Design review of a minibinder against a bacterial thioredoxin-like protein

The site on this target, a bacterial thioredoxin-like fold domain-containing protein, mixes a short run of nonpolar helical surface with many polar and charged groups. Arginines stand at one end of the helix, and an arginine-rich tail containing a tryptophan follows the other. A binder has to cover the nonpolar surface without stranding the charges around it.

Target sequence: MQFIVYTRRGDSHGATIAGLIRALLSSRMVAGHVQLIDDPDLLRMNYISNVPTVMLDGSYISSGYVPTRSELETAIDRRQQALALSRSVFENTGDSRRWRR

Starting binder, 87 residues: SNLSPREAALLIFEKFKEEALKKVSDELVKKLKESVEEVNKEHGLKVSPEKAVNGMVKVFKGLKKGQLTEEQAKDILERLFEVLAAQ

This is the structural model for those sequences.
Amino acid sequence: MQFIVYTRRGDSHGATIAGLIRALLSSRMVAGHVQLIDDPDLLRMNYISNVPTVMLDGSYISSGYVPTRSELETAIDRRQQALALSRSVFENTGDSRRWRR
Amino acid sequence: SNLSPREAALLIFEKFKEEALKKVSDELVKKLKESVEEVNKEHGLKVSPEKAVNGMVKVFKGLKKGQLTEEQAKDILERLFEVLAAQ
Repeated sequence: MQFIVYTRRGDSHGATIAGLIRALLSSRMVAGHVQLIDDPDLLRMNYISNVPTVMLDGSYISSGYVPTRSELETAIDRRQQALALSRSVFENTGDSRRWRR
Repeated sequence: SNLSPREAALLIFEKFKEEALKKVSDELVKKLKESVEEVNKEHGLKVSPEKAVNGMVKVFKGLKKGQLTEEQAKDILERLFEVLAAQ
């Protein structure tokens, strides 16, 4: 799973959020990474009008505020459930195609 | 012209989404199977009705339980039909 934290240069909130997310991923043994974006052109191109903004795999977790630990944990849990459901759907397709993963 | 496997998946999803969110009944499962058979016949697809319905039921139950967003549900079904149509 991939997190994106949109921030502004000189704003420590982005780094703080990124650190918390990395700690949560590590403590829960969840594979993922966090990208911190502070480039004004990228914020504009991605229609980010408020910072900090936190996204997980293309979905918003928060916009214009620092998310709580609980909000981040809920987002991780829901994303894990969605990924597990996807795997379950494809298990029964006759899929001895392990070599094509 | 003929629908792609992905378009067929979306067509069936939109047709039954509202009913499925109320209840995934045995009658709905029958309707889903019939719809897969119909899109196969009308559009020259070879999507296994049993495998497609099995996946659709899991997706609709996941959507009802809040485990999937609608966008995620559509993506899973599109990919499922694409995989099944290639078999």

The starting binder meets the site mainly through its third and fourth helices and the loop between them. Every structure and binding outcome here is computed, and none has been measured. Each candidate is built from, and compared with, the best design so far, called the reference.

Candidate 1. The replacements are lysine 58 to valine and glutamine 87 to arginine. Lys58, on the binder's third helix, hydrogen-bonds to the side chain and backbone of target Ser88 and rests against target Val89, while the terminal Gln87 hydrogen-bonds to the backbone of target Thr93. The prediction for the pair is impaired binding, so the reference stands. Val58 keeps only the Val89 contact, and Arg87 finds no lasting partner. Binder Gln67 settles against target Leu85, but this probably cannot repay the lost hydrogen bonds. Neither replacement can be blamed separately.

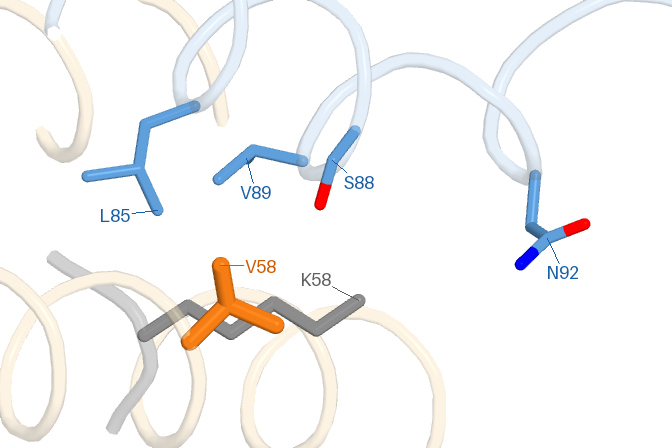
Lysine 58 to valine beside target Leu85, Ser88, Val89 and Asn92, with the old side chain in gray, the new one in orange and target residues in blue. Here and below, any dashes link polar atoms that lie close in one sampled model; the text counts only contacts that most of the models share.

Candidate 2. Asparagine 2 to proline alters a loop residue at the binder's N-terminus that has no persistent contact with the target. The reference is predicted to be roughly matched as a binder, and it stays. Pro2 is equally uninvolved, as expected for a position away from the interface.

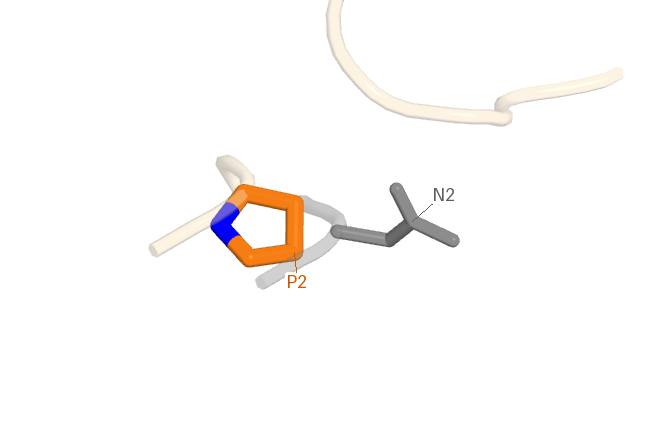
Asparagine 2 to proline, with no target residue near enough to be drawn.

Candidate 3. Leucine 80 to aspartate changes a residue on the binder's fourth helix that lies against target Val89 and Phe90. Predicted binding is severely impaired, and the replacement is dropped. No reliable bound arrangement emerges. A carboxylate here would probably have to shed water against two nonpolar side chains that offer it nothing in return.

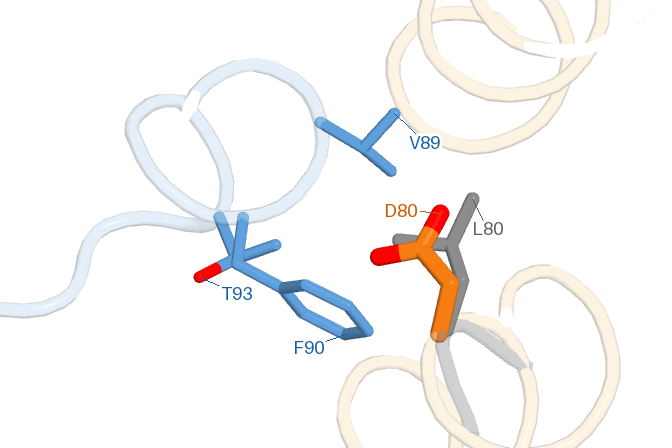
Leucine 80 to aspartate, laid onto the earlier design's pose, with target Val89, Phe90 and Thr93.

Candidate 4. Glutamine 72 to glutamate falls early in the binder's fourth helix, where the glutamine only grazes target Arg79 and Ala82. The modelled association improves, and this candidate becomes the reference. Glu72 forms salt bridges with target Arg78 and Arg79. Since glutamate and glutamine are nearly the same shape, the gain most likely comes from placing a negative charge beside the two arginines.

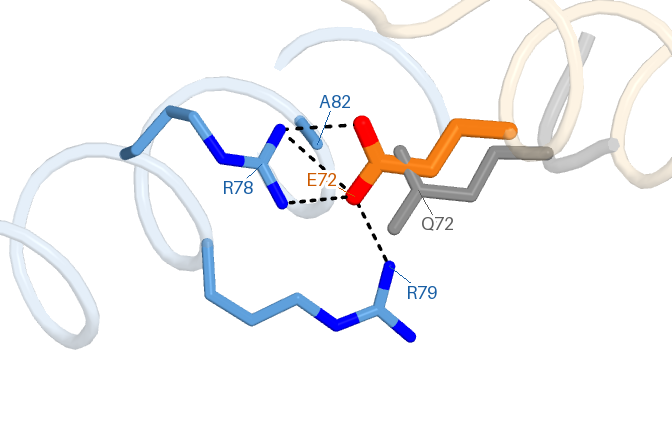
Glutamine 72 to glutamate with target Arg78, Arg79 and Ala82.

Candidate 5. Valine 83 to arginine affects a residue late in the binder's fourth helix that sits against target Phe90 and Thr93. The replacement makes little difference to predicted binding and is not adopted. Arg83 touches the same two residues and forms no salt bridge. Its hydrocarbon stem apparently substitutes for the valine while its charge goes unused.

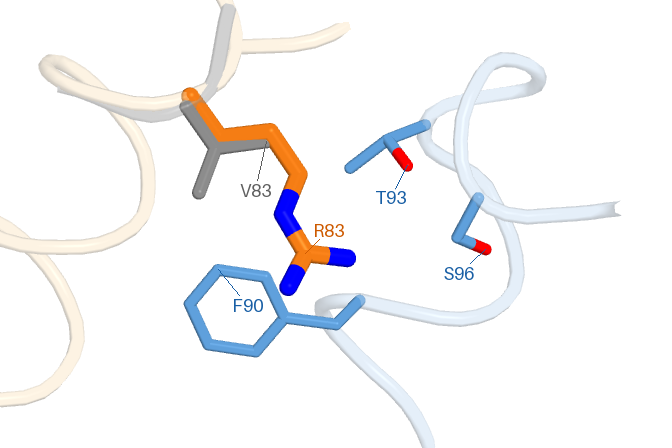
Valine 83 to arginine with target Phe90, Thr93 and Ser96.

Candidate 6. Isoleucine 76 to serine changes the middle of the binder's fourth helix, where the isoleucine presses against target Ser86 and Val89. Computed binding trails the reference by a wide margin, and Ile76 stays. The variant cannot be placed on the target with confidence. A small polar serine probably leaves a gap where the interface needs nonpolar bulk.

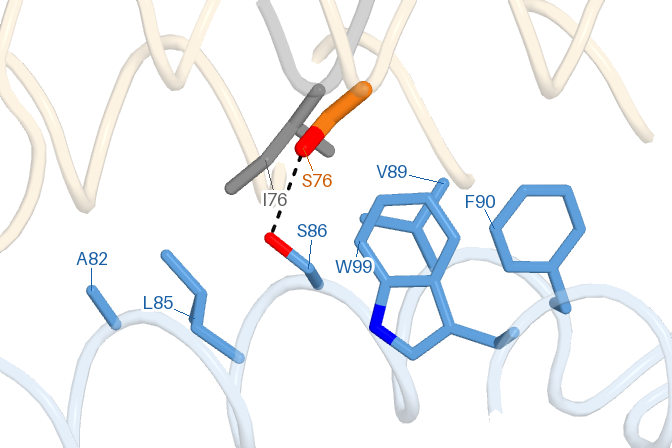
Isoleucine 76 to serine with target Ala82, Leu85, Ser86, Val89, Phe90 and Trp99.

Candidate 7. Glutamine 67 to methionine lies in the loop between the binder's third and fourth helices, where the glutamine brushes target Arg78, Gln81, Ala82 and Leu85. The prediction is essentially unaltered binding, so the reference is kept. Met67 makes the same faint contacts, suggesting that the position is too exposed for a more nonpolar side chain to matter.

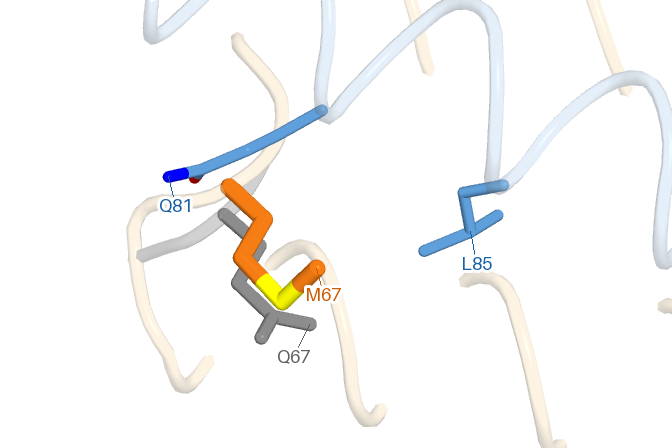
Glutamine 67 to methionine with target Gln81 and Leu85.

Candidate 8. Leucine 68 to methionine is combined with glutamate 71 to aspartate. Binder Leu68, in the same loop, covers target Ala82 and Leu85, and Glu71, on the fourth helix, just reaches target Ser59. The reference is expected to remain the better binder and is retained. Met68 holds Leu85 but loses Ala82, Asp71 has no regular contact, and binder Glu72 loses its salt bridge to target Arg78. This end of the interface seems to loosen, although the two replacements' shares are unknown.

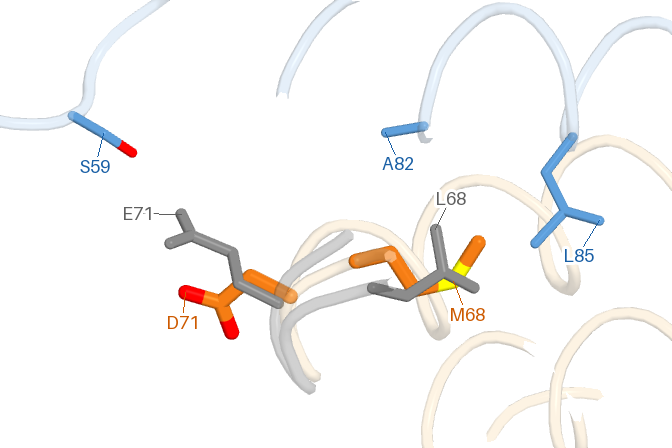
Leucine 68 to methionine and glutamate 71 to aspartate with target Ser59, Ala82 and Leu85.

Candidate 9. Leucine 80 to valine shortens the binder side chain that meets target Val89 and Phe90. Modelled binding is impaired, so Leu80 remains. Val80 touches Phe90 and target Thr93 but no longer Val89. The binder's Arg79 also gives up a hydrogen bond to target Ser86 and leans on target Trp99. Taken with the aspartate result, this suggests that the position needs leucine's reach as well as its nonpolar character.

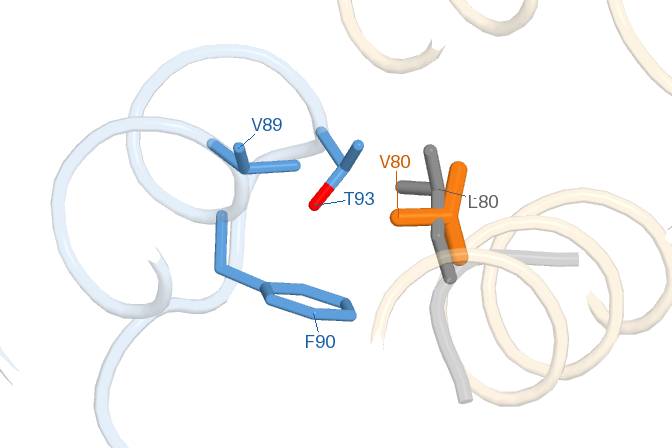
Leucine 80 to valine with target Val89, Phe90 and Thr93.

Candidate 10. Glycine 62 to methionine adds a side chain on the binder's third helix, at a point in glancing contact with target Leu85. The predicted association deteriorates sharply, and the glycine is kept. No dependable complex is obtained. The likely cause is crowding: glycine lets the helices approach closely, and even a flexible methionine may not fit between them.

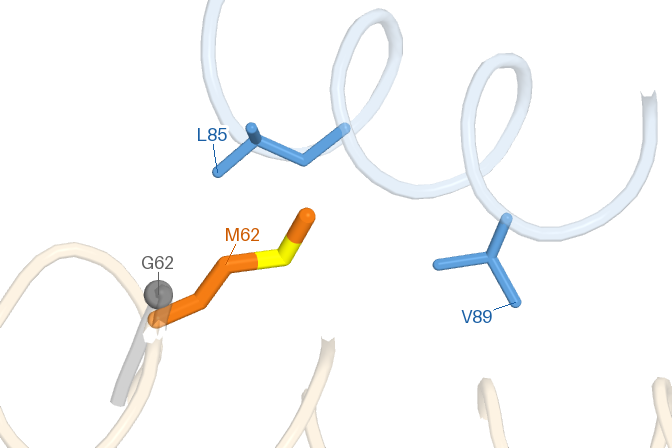
Glycine 62 to methionine with target Leu85 and Val89.

Candidate 11. The replacements are glutamate 72 to isoleucine and leucine 80 to isoleucine. Binder Glu72 pairs with target Arg78 and Arg79, and Leu80 lies on target Val89 and Phe90. Together they greatly reduce predicted binding, and neither is carried forward. The bound position becomes uncertain. Ile72 cannot form salt bridges, and Ile80 branches close to the backbone as valine does, so either or both could be responsible.

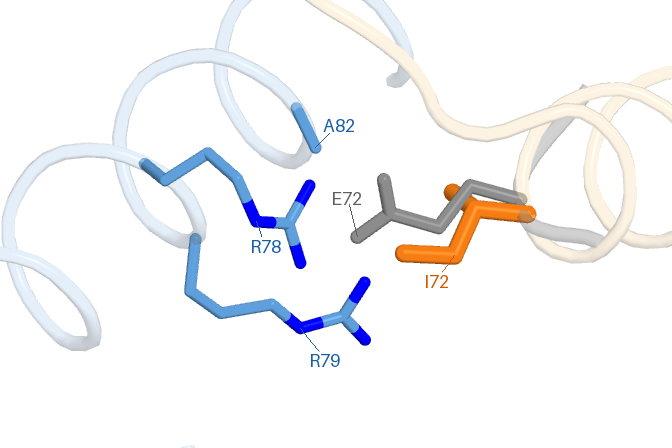
Glutamate 72 to isoleucine, laid onto the earlier design's pose, with target Arg78, Arg79 and Ala82.

Candidate 12. Arginine 79 to glutamate is paired with valine 83 to arginine, one turn apart on the binder's fourth helix. The binder's Arg79 hydrogen-bonds to target Ser86 and touches target Phe90, while Val83 meets Phe90 and target Thr93. Computed binding surpasses that of the reference, and both replacements enter the new one. Glu79 keeps the Phe90 contact but not the hydrogen bond. Arg83 now lies along target Phe90, Asp95 and Arg97, forming a salt bridge with Asp95 and a hydrogen bond to the Arg97 backbone, despite that residue's like charge. Elsewhere, binder Asn54 hydrogen-bonds to target Asn92, binder Glu71 pairs with target Arg101, and binder Glu72 touches target Trp99. Arg83 alone made little difference in candidate 5, so the gain appears to need Glu79, which is not tested by itself. Reversing that charge plausibly lets the target's basic tail draw near enough for Arg83 to engage it.

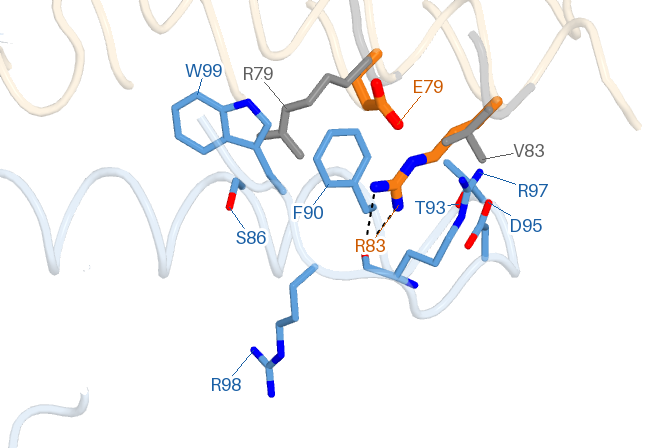
Arginine 79 to glutamate and valine 83 to arginine with target Ser86, Phe90, Thr93, Asp95, Arg97, Arg98 and Trp99.

Candidate 13. Lysine 58 to arginine accompanies glutamate 79 to phenylalanine. Binder Lys58 hydrogen-bonds to the side chain and backbone of target Ser88 and touches target Val89, and Glu79 rests on target Phe90. The prediction is heavily impaired binding, leaving the reference in place. Arg58 keeps its contacts except for the backbone hydrogen bond. Phe79 meets both Phe90 and target Trp99, while binder Asp75 loses its packing against target Arg101. These modest shifts do not fully explain so large a fall, though removing a negative charge beside the basic tail may contribute.

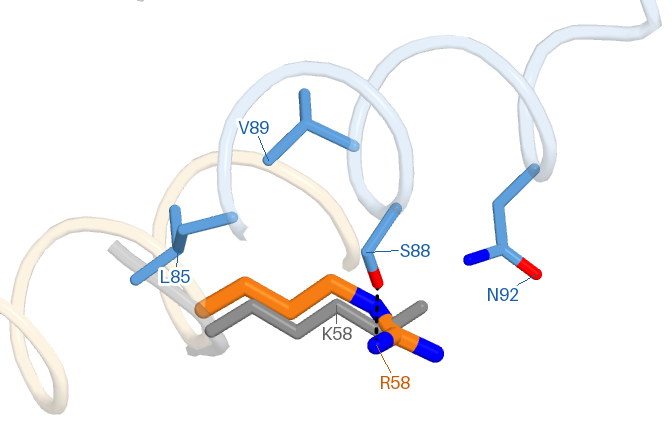
Lysine 58 to arginine with target Leu85, Ser88, Val89 and Asn92.

Candidate 14. Glycine 55 to tyrosine comes with glutamine 87 to glycine. Gly55, on the binder's third helix, skims target Val89, and Gln87 hydrogen-bonds to the backbone of target Thr93. The reference is predicted to be much the better binder, and it stands. The variant has no well-defined place on the target. A tyrosine ring may wedge the helices apart, and Gly87 has no side chain to bond with, but the two effects cannot be separated.

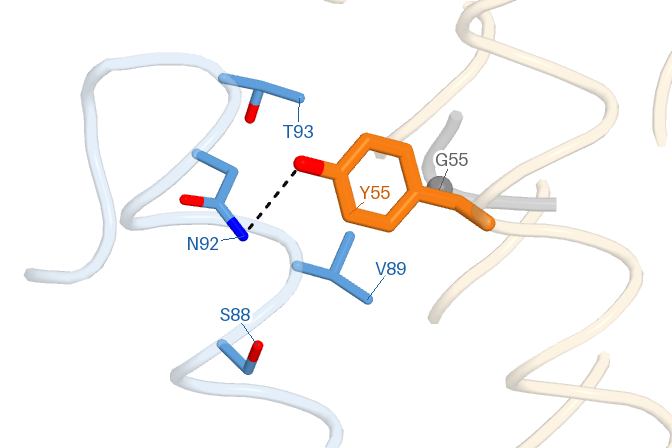
Glycine 55 to tyrosine with target Ser88, Val89, Asn92 and Thr93.

Candidate 15. Glutamate 71 to leucine and aspartate 75 to threonine change two acids on the binder's fourth helix. Both lie against target Arg101 and form salt bridges with it, and Asp75 also touches target Trp99. Computed binding is impaired, so both acids stay. Leu71 only brushes target Gly58, and Thr75 has no settled contact. Binder Glu72 and Ile76 lose Trp99, and binder Asn54 loses its hydrogen bond to target Asn92, although binder Lys51 gains one to the backbone of target Thr93. The acids, taken together, probably help hold the tail against the binder.

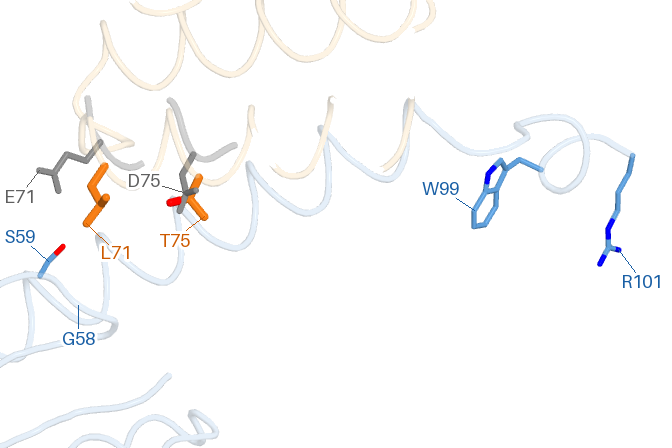
Glutamate 71 to leucine and aspartate 75 to threonine with target Gly58, Ser59, Trp99 and Arg101.

Candidate 16. Isoleucine 76 to leucine moves the branch of a binder side chain that now contacts target Ser86, Val89, Phe90 and Trp99. The modelled association improves, making this the reference. Leu76 keeps all of these partners except Val89. Binder Lys58 gains a salt bridge with target Glu91 and closer contact with target Ser88, and binder Lys51 meets target Asn92. Binder Asp75, however, loses its packing on Trp99 and its salt bridge with target Arg101. Leucine preserves the bulk that serine lacked and may seat the helices better, but the contacts give no single clear cause.

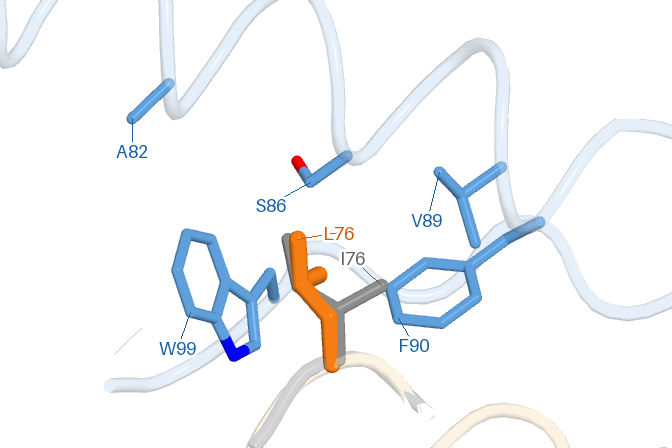
Isoleucine 76 to leucine with target Ala82, Ser86, Val89, Phe90 and Trp99.

Candidate 17. Asparagine 54 to phenylalanine changes a residue on the binder's third helix that, in this reference, lightly touches target Asn92. The replacement reduces predicted binding and is not kept. Phe54 lies against target Glu91 and Asn92, and binder Leu80 picks up target Phe90. However, binder Lys58 loses its salt bridge to Glu91 and its hydrogen bond to the target Ser88 backbone, and binder Gln87 no longer packs against target Thr93. The ring seems to disturb useful polar interactions while covering surface poorly suited to it.

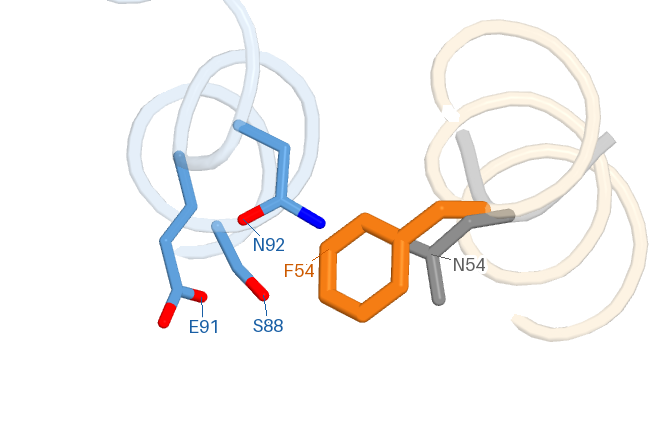
Asparagine 54 to phenylalanine with target Ser88, Glu91 and Asn92.

The best design overall is candidate 16, which carries glutamine 72 to glutamate, isoleucine 76 to leucine, arginine 79 to glutamate and valine 83 to arginine. It is predicted to bind far better than the starting design, with a confidently modelled interface.

Final sequence: SNLSPREAALLIFEKFKEEALKKVSDELVKKLKESVEEVNKEHGLKVSPEKAVNGMVKVFKGLKKGQLTEEEAKDLLEELFERLAAQ

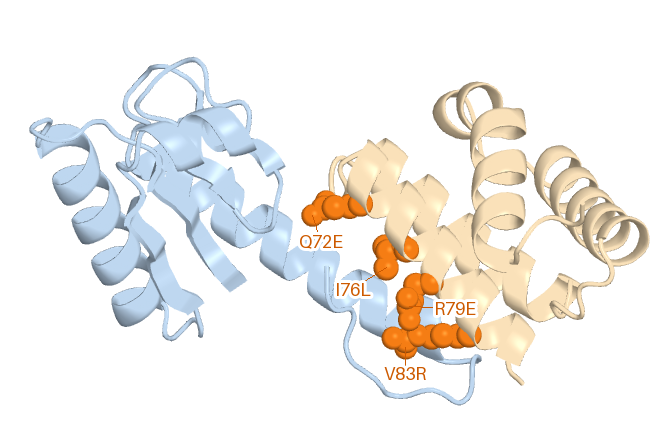
The whole final complex, with the target in pale blue, the binder in pale orange and the side chains that differ from the start as orange spheres.

The predictions favor a closely fitted nonpolar centre against the target helix from Ala82 to Phe90. Leucine is the best residue tried at binder positions 76 and 80, with Leu68 covering target Ala82 and Leu85. Binder Gly62 appears to need its small size, and Gly55 may too, although that evidence comes from a paired replacement.

Around this centre, the predictions favor acids facing the target's arginines. Binder Glu72 pairs with target Arg78 and Arg79, and in the final model binder Glu79 pairs with target Arg97 while binder Asp75 hydrogen-bonds to target Trp99 and lies against target Arg101. Binder Arg83 reaches target Asp95 when accompanied by Glu79. Binder Lys58, bonding to target Ser88 and Glu91, and Gln87, bonding to the target Thr93 backbone, are worth preserving, though neither is changed alone. Binder positions 2 and 67 tolerate the replacements tried. The predictions argue against small or charged side chains in the centre, bulk at the close-approaching glycines, an aromatic ring at binder position 54, and stripping away the acids that face the target's arginines.